The target was a bacterial WLM domain-containing protein, possibly a single domain of it, and the binder was a nanobody.

Target: MDRREALTLIAELERDAARIARVFGLRYRVIEPERPQVRRRLGVCYRDGTIRIRLFHATTRKALKYSSLVDTLCHELAHLRHFNHGRRFQAFYRTLLEHARLEGIYRPGADAPPRAEPMRPRAPELAPRTPARTSAAVAAARPAPQQLALF

Starting nanobody: EVQLVESGGGVVQPGGSLRLSCAASGFTSGVLQEYWYRQAAGIERELIASIFEDAPAIYVKSVKGRFTISRDNSENTMYLQMNSLRAEDTGLYYCAKLIFRDGSWDKNHPRVKAYWGQGTLVTVSS

Structure prediction before any mutation:
């Protein structure tokens, strides 16, 4: 496990977890990497609110896709409210995941996650701030087709 | 098909009030999450208020104490009461809902889909 990469991934996950948890009134204690000797799960939520997430594939030792980490994160955050995997848990987990998609946190099919410089906006802000137009830049997750028809 | 329509936007002086409505039509059972977003010119939209099921509403700091979400389930309508309006509240206001998809429910893989309104313009100017 690459220690620097693990620290980067956990810092990003913690930031995203705080953004999600605030909206849903969730409280957790800490987000940590899963221990390497645990091979049968992708994540866990303990009763004290400790959450552990597997960051690296057990066989290839490559980092898992960030969207997979967010998926696991939402699953474990849902356990803060529902211990069992029954219907209420499944609905809440999917709600968290869809919320993460709306907020640009969950991007399935995207490239690797950002590397820890997310606060440095680029020149693109100059272009997307064309205020005279209907804002196509809204909803970084505007891939939903019916949302594009809002114009 | 589910459609959301916002209304109630308009021009108001600072300190004034507006009440926005989000009327839902089509199949609306299974609403899990409800939102109000706003977008000022030249910036990304921001979440300003939300409700999950029966939990208390959550507001961002800039509107807490001034804005209130409410519902009228008999009318399938959600509201945003906006009081003590400020120039920085100017923008396009959207409602959104996360809804359990009708007709394709899979109890092993429940489907939740986001629906958006077209937006209603609020202008606060002196």

The site was largely helical, joining target V23 and F24 to a stretch from R81 to E103. The nanobody met it with all three CDR loops and part of its framework. All structures and binding effects described here were computed, and none was measured. Numbering is sequential along each chain and follows no antibody scheme.

## Step 1: S50E

S50E ranked far worse than the starting design, which remained the current lead. In CDR2, S50 had only grazed target V23, and the glutamate variant could not be placed reliably. A charge beside that hydrophobic residue may have been costly.

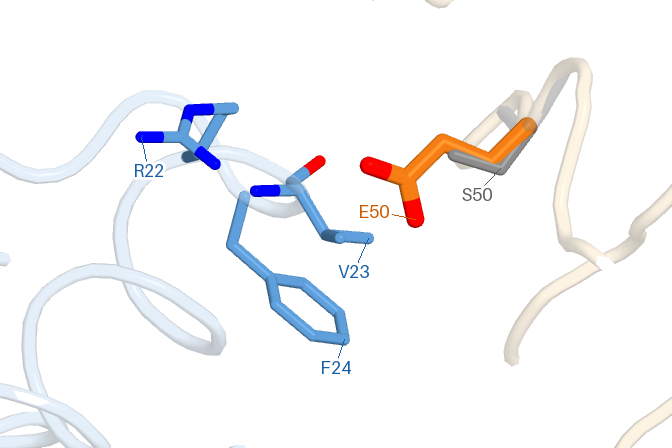
S50E overlaid on the earlier pose, with the old side chain gray, the new one orange, and target R22, V23 and F24 blue. In every panel, a dashed line is a polar contact in that particular model; some don't hold up in repeat predictions, and the text doesn't count them.

## Step 2: Y35R

Predicted binding was much weaker with Y35R, and the swap was dropped. The CDR1 tyrosine had hydrogen-bonded to target H99 and lain against H99 and L102. Arginine gave no dependable pose, perhaps because a flexible, charged chain could not replace the ring's fit.

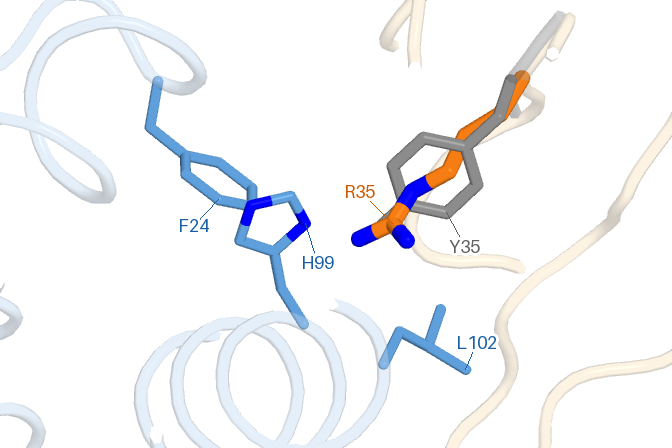
Y35R overlaid on the earlier pose, with target F24, H99 and L102.

## Step 3: P110I

P110I was computed to be favorable and entered the current lead. In CDR3, proline had touched target Q90; isoleucine reached both Q90 and R94 in a shifted pose. Either the added packing or release from proline's backbone constraint could have helped.

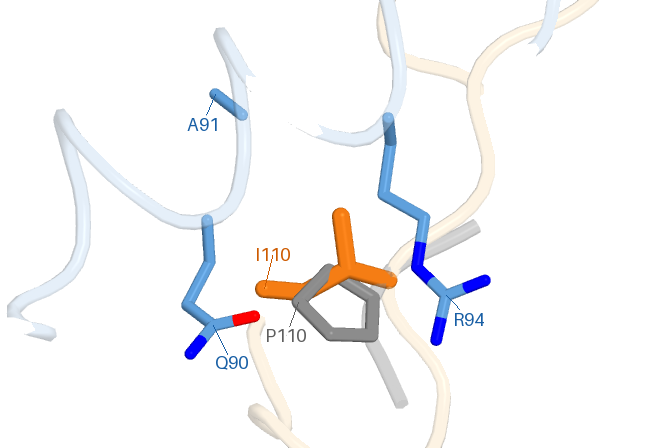
P110I with target Q90, A91 and R94.

## Step 4: A114G

A114G brought a predicted loss and was not kept. This CDR3 position traded packing against target L102 for a backbone hydrogen bond to target E98. Binder Y37 gained packing with target E103, while binder I58 left V23. The new bond apparently did not repay the missing methyl group.

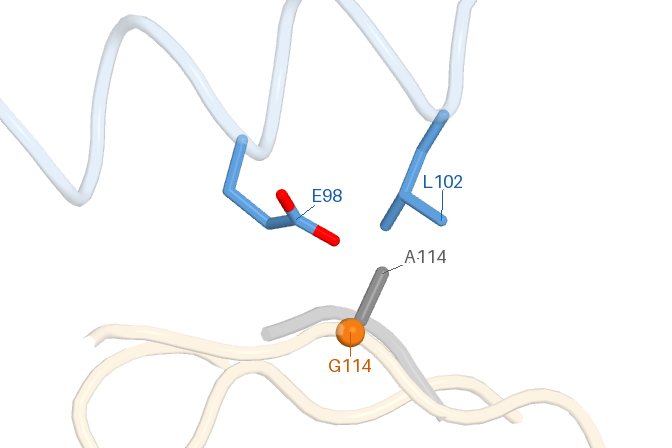
A114G in the new pose, with target E98 and L102.

## Step 5: I110A

I110A left predicted binding about unchanged, so the current lead retained I110. Alanine only brushed target R94, where isoleucine had rested against Q90 and R94. This suggested that step 3 owed more to removing proline than to adding bulk.

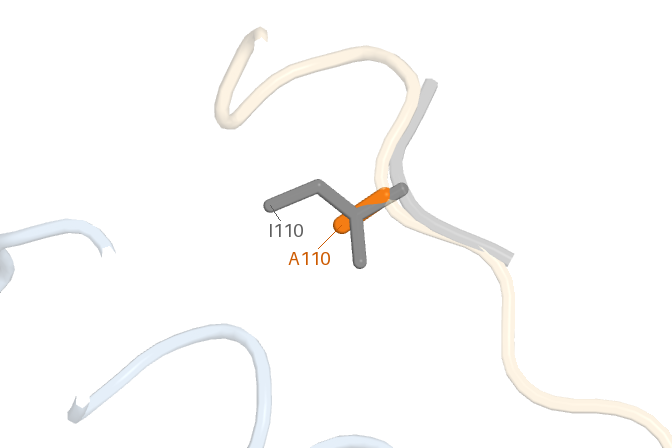
I110A in the new pose, with no target residue close enough to draw.

## Step 6: V112S

V112S was predicted to impair binding severely and was discarded. The CDR3 valine had sat against target R94 and T95, whereas serine yielded no trustworthy pose. A small polar group probably could not cover the nonpolar parts of those side chains.

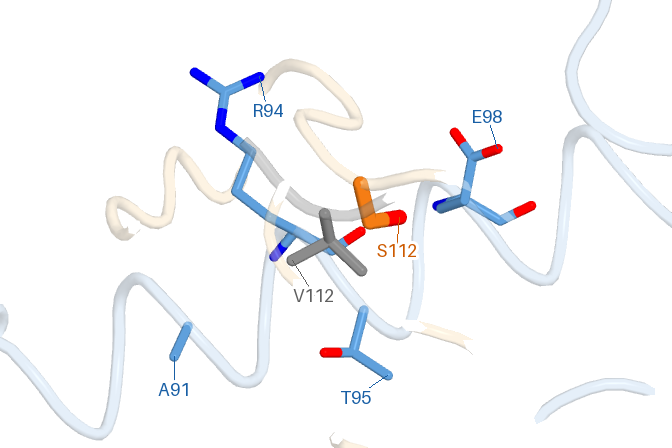
V112S overlaid on the earlier pose, with target A91, R94, T95 and E98.

## Step 7: I58Y

I58Y produced a large predicted gain and joined P110I in the current lead. Isoleucine at this CDR2 position had contacted target V23, and tyrosine spanned both R22 and V23. The pose moved, and binder E53 formed a salt bridge with target R81. Aromatic rings pack well against arginine, so both the broader contact and the bridge may have contributed.

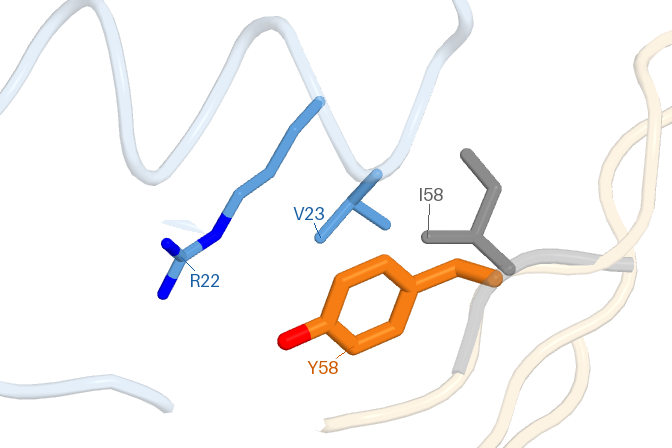
I58Y in the new pose, with target R22 and V23.

## Step 8: K113E

K113E ranked level with the current lead and was not adopted. Neither side chain at this CDR3 position held a lasting target contact, which likely explained the tolerance for charge reversal. Contacts gained elsewhere, including a salt bridge from binder D102 to target R87, brought no evident benefit.

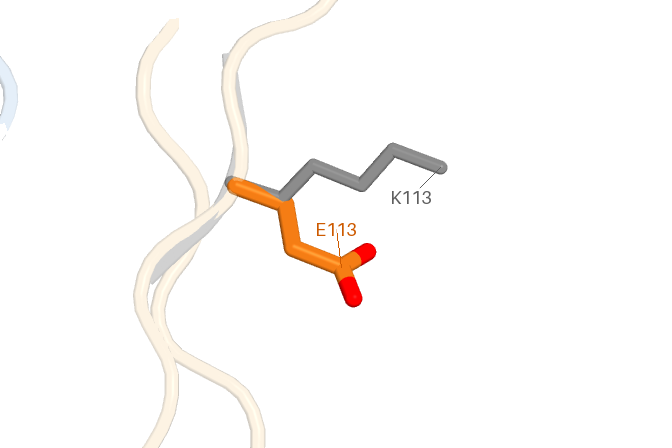
K113E in the new pose, with no target residue near enough to show.

## Step 9: V112H

V112H was computed to be strongly unfavorable, so valine stayed. In the current lead it touched target R94 and E98, but histidine kept only R94. Binder E53 lost its bridge to R81, and binder I110 left Q90 and R94. The larger, more polar ring seemed to disturb the wider fit.

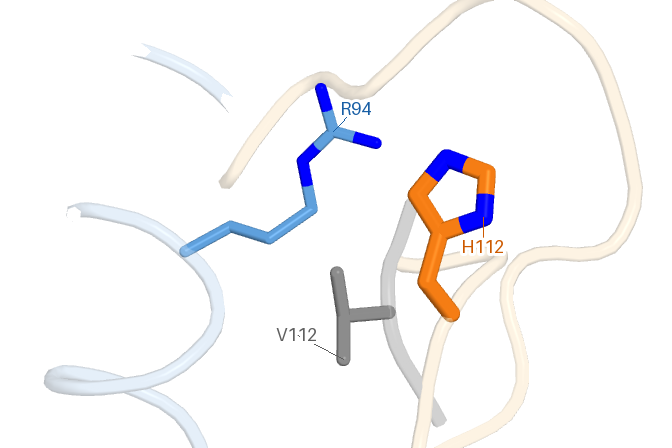
V112H in the new pose, with target R94.

## Step 10: V112W

V112W also ranked far worse and was set aside. Tryptophan met target A91 and R94 instead of R94 and E98, and the bridge from binder E53 to target R81 again disappeared. Hydrophobicity alone appeared insufficient without valine's compact shape.

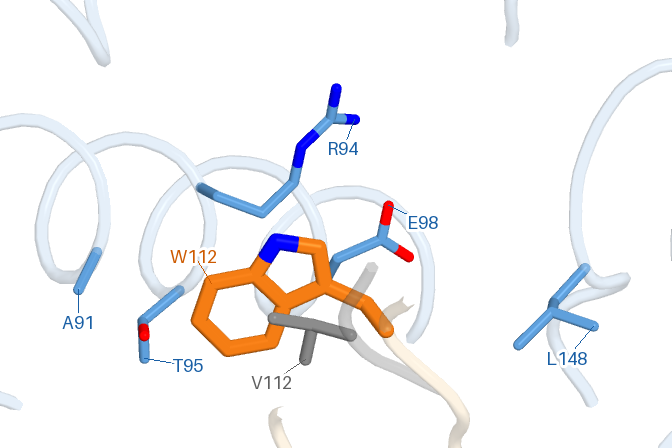
V112W in the new pose, with target A91, R94, T95 and E98.

## Step 11: W105D

W105D was computed to be roughly neutral, and the current lead stood. The CDR3 tryptophan had leaned on target R87, while aspartate found no consistent partner. Binder D102 gained a salt bridge to R87, so the lost packing was presumably either minor or compensated.

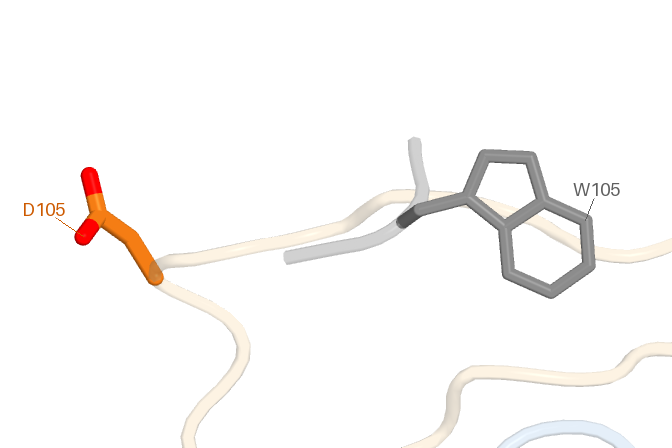
W105D in the new pose, with no target residue within drawing range.

## Step 12: S50K

Predicted binding was weaker with S50K, which was dropped. Lysine lay against target V23 and F24, where serine had hardly reached V23. However, binder F52 lost its contacts with target F24, R81 and F92. Together with step 1, this suggested that long, charged side chains fitted poorly here.

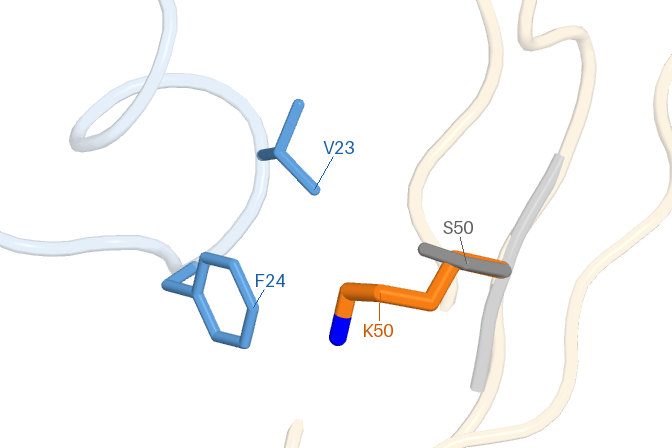
S50K in the new pose, with target V23 and F24.

## Step 13: Y58D

Y58D was predicted to impair binding, and tyrosine was retained. Aspartate still touched target R22 and V23 and even added a salt bridge to R22. An exposed charge pair competes with water, and this one was plausibly worth less than the ring's broad surface.

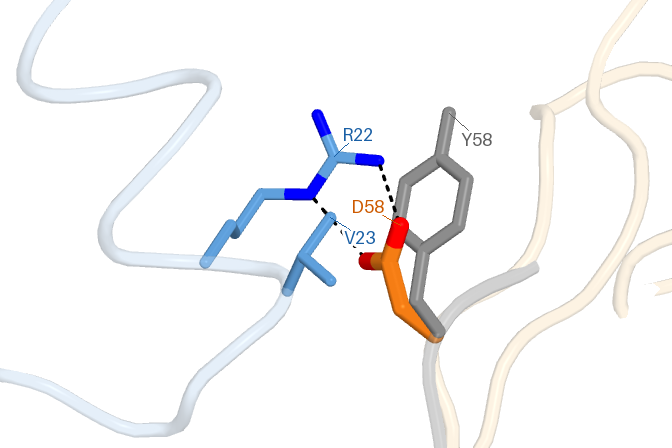
Y58D in the new pose, with target R22 and V23.

## Step 14: L98Y

A large predicted loss followed L98Y, leaving the current lead unchanged. Binder L98, in CDR3, had rested against target E98, and the tyrosine variant had no reliable placement. The longer, rigid side chain may have crowded the target helix.

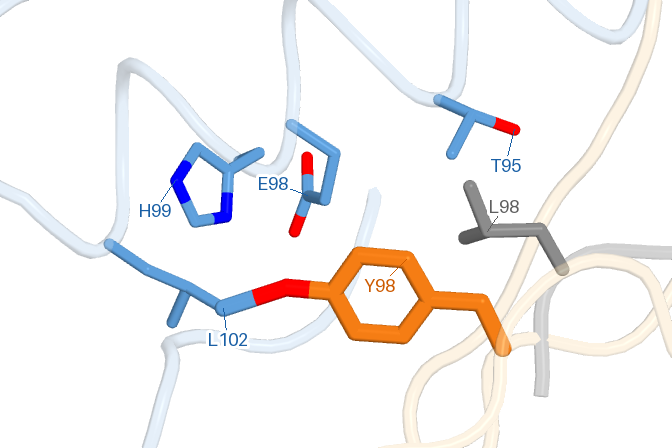
L98Y with target T95, E98, H99 and L102.

## Step 15: W105Q

W105Q ranked about the same and was not carried forward. Like aspartate, glutamine gave up the contact with target R87, this time without a new salt bridge from binder D102. The tryptophan therefore seemed to contribute little.

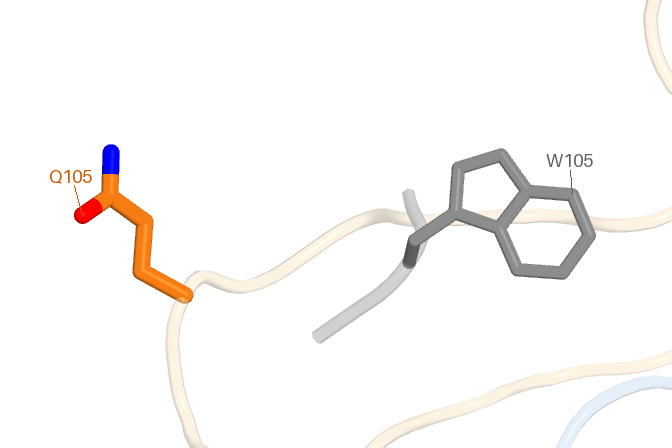
W105Q in the new pose, with no target residue close enough to appear.

## Step 16: A114G

A114G, now on the current lead carrying Y58, made predicted binding much weaker and was rejected. Packing against target L102 again gave way to a backbone hydrogen bond with E98, and binder E53 also lost its bridge to target R81. That extra disruption might explain the larger penalty than in step 4.

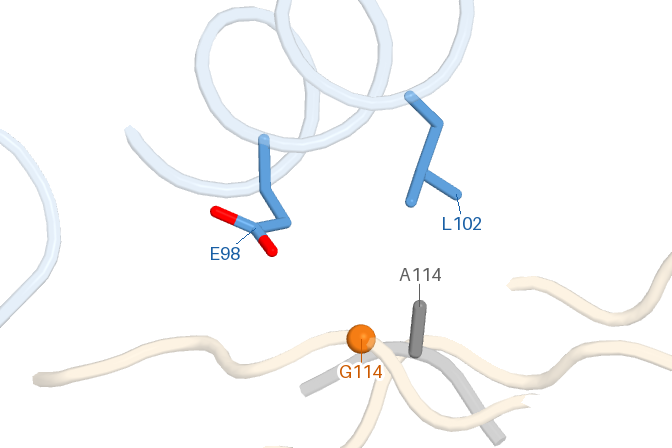
A114G with target E98 and L102.

## Step 17: V112E

V112E was computed to be highly unfavorable and was not kept. Valine had fitted against target R94 and E98, but no credible pose emerged for glutamate. Any attraction to R94 was perhaps outweighed by burying a charge near E98.

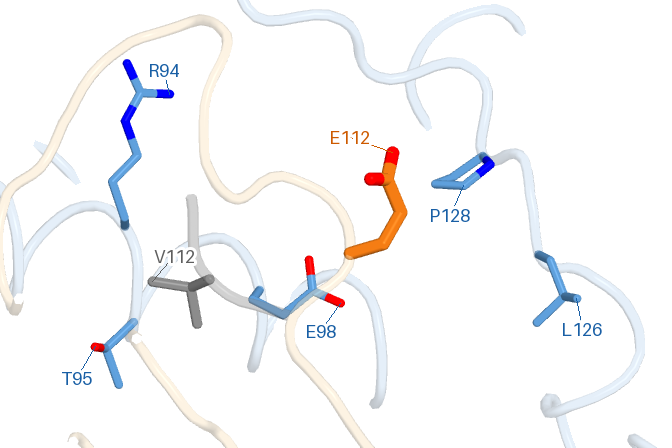
V112E overlaid on the earlier pose, with target R94, T95 and E98.

## Step 18: Q33V

Q33V was predicted to improve binding and became part of the current lead. Both side chains at this CDR1 position touched target F24, but nonpolar valine probably suited the ring better. As the pose adjusted, binder Y58 gained a hydrogen bond to target R22 and binder L98 reached H99 and L102, while binder K107 left Q90.

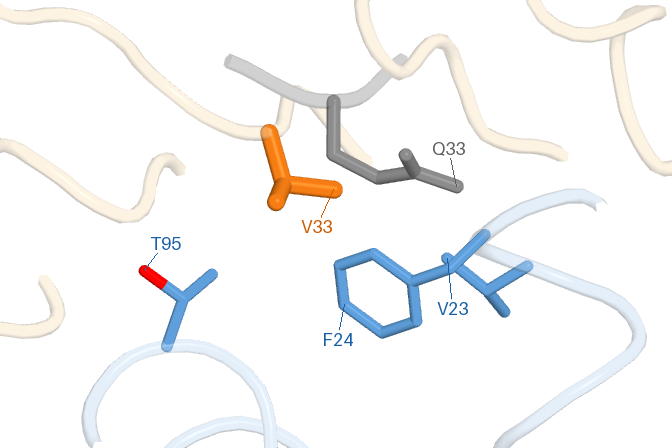
Q33V with target V23, F24 and T95.

## The final design

The best design carried Q33V+I58Y+P110I and ranked far better than the start.

Final nanobody: EVQLVESGGGVVQPGGSLRLSCAASGFTSGVLVEYWYRQAAGIERELIASIFEDAPAYYVKSVKGRFTISRDNSENTMYLQMNSLRAEDTGLYYCAKLIFRDGSWDKNHIRVKAYWGQGTLVTVSS

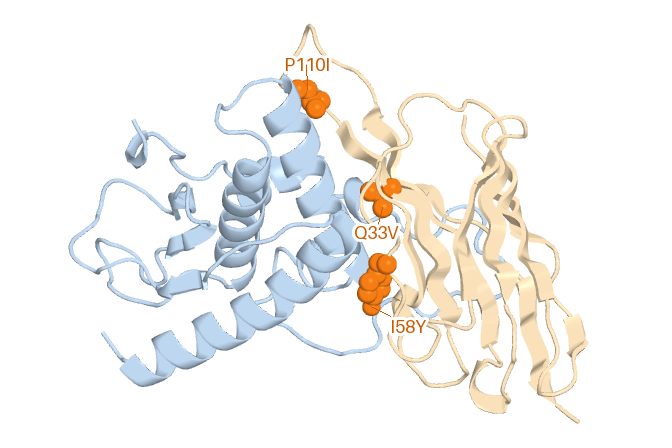
The final complex, with the target pale blue, the binder pale orange and the side chains of Q33V+I58Y+P110I as orange spheres.

## What the predictions favored

Along the target helix from R94 to E103, the predictions favored closely fitting aliphatic side chains: binder L98, V112 and A114. Valine at 112 outranked every replacement tried, whether small and polar, aromatic or acidic. Binder Y35 supplied a ring and a hydrogen bond at target H99. Framework Y37 and W116 contacted target E103 and L102 respectively, though neither was varied.

Around target R22, V23 and F24, the preference was for nonpolar valine at binder position 33, aromatic tyrosine at 58 and small serine at 50. Binder F52 packing and the E53 salt bridge to target R81 were not tested directly, but losing either accompanied weaker predicted binding. Binder positions 105 and 113 tolerated the swaps tried, and 110 did about as well with alanine as with isoleucine.

On the binder, the predictions argued against long charged residues at 35 and 50, aspartate at 58, rings at 98 and 112, proline at 110 and glycine at 114. They favored preserving snug packing over trading it for a new hydrogen bond or salt bridge.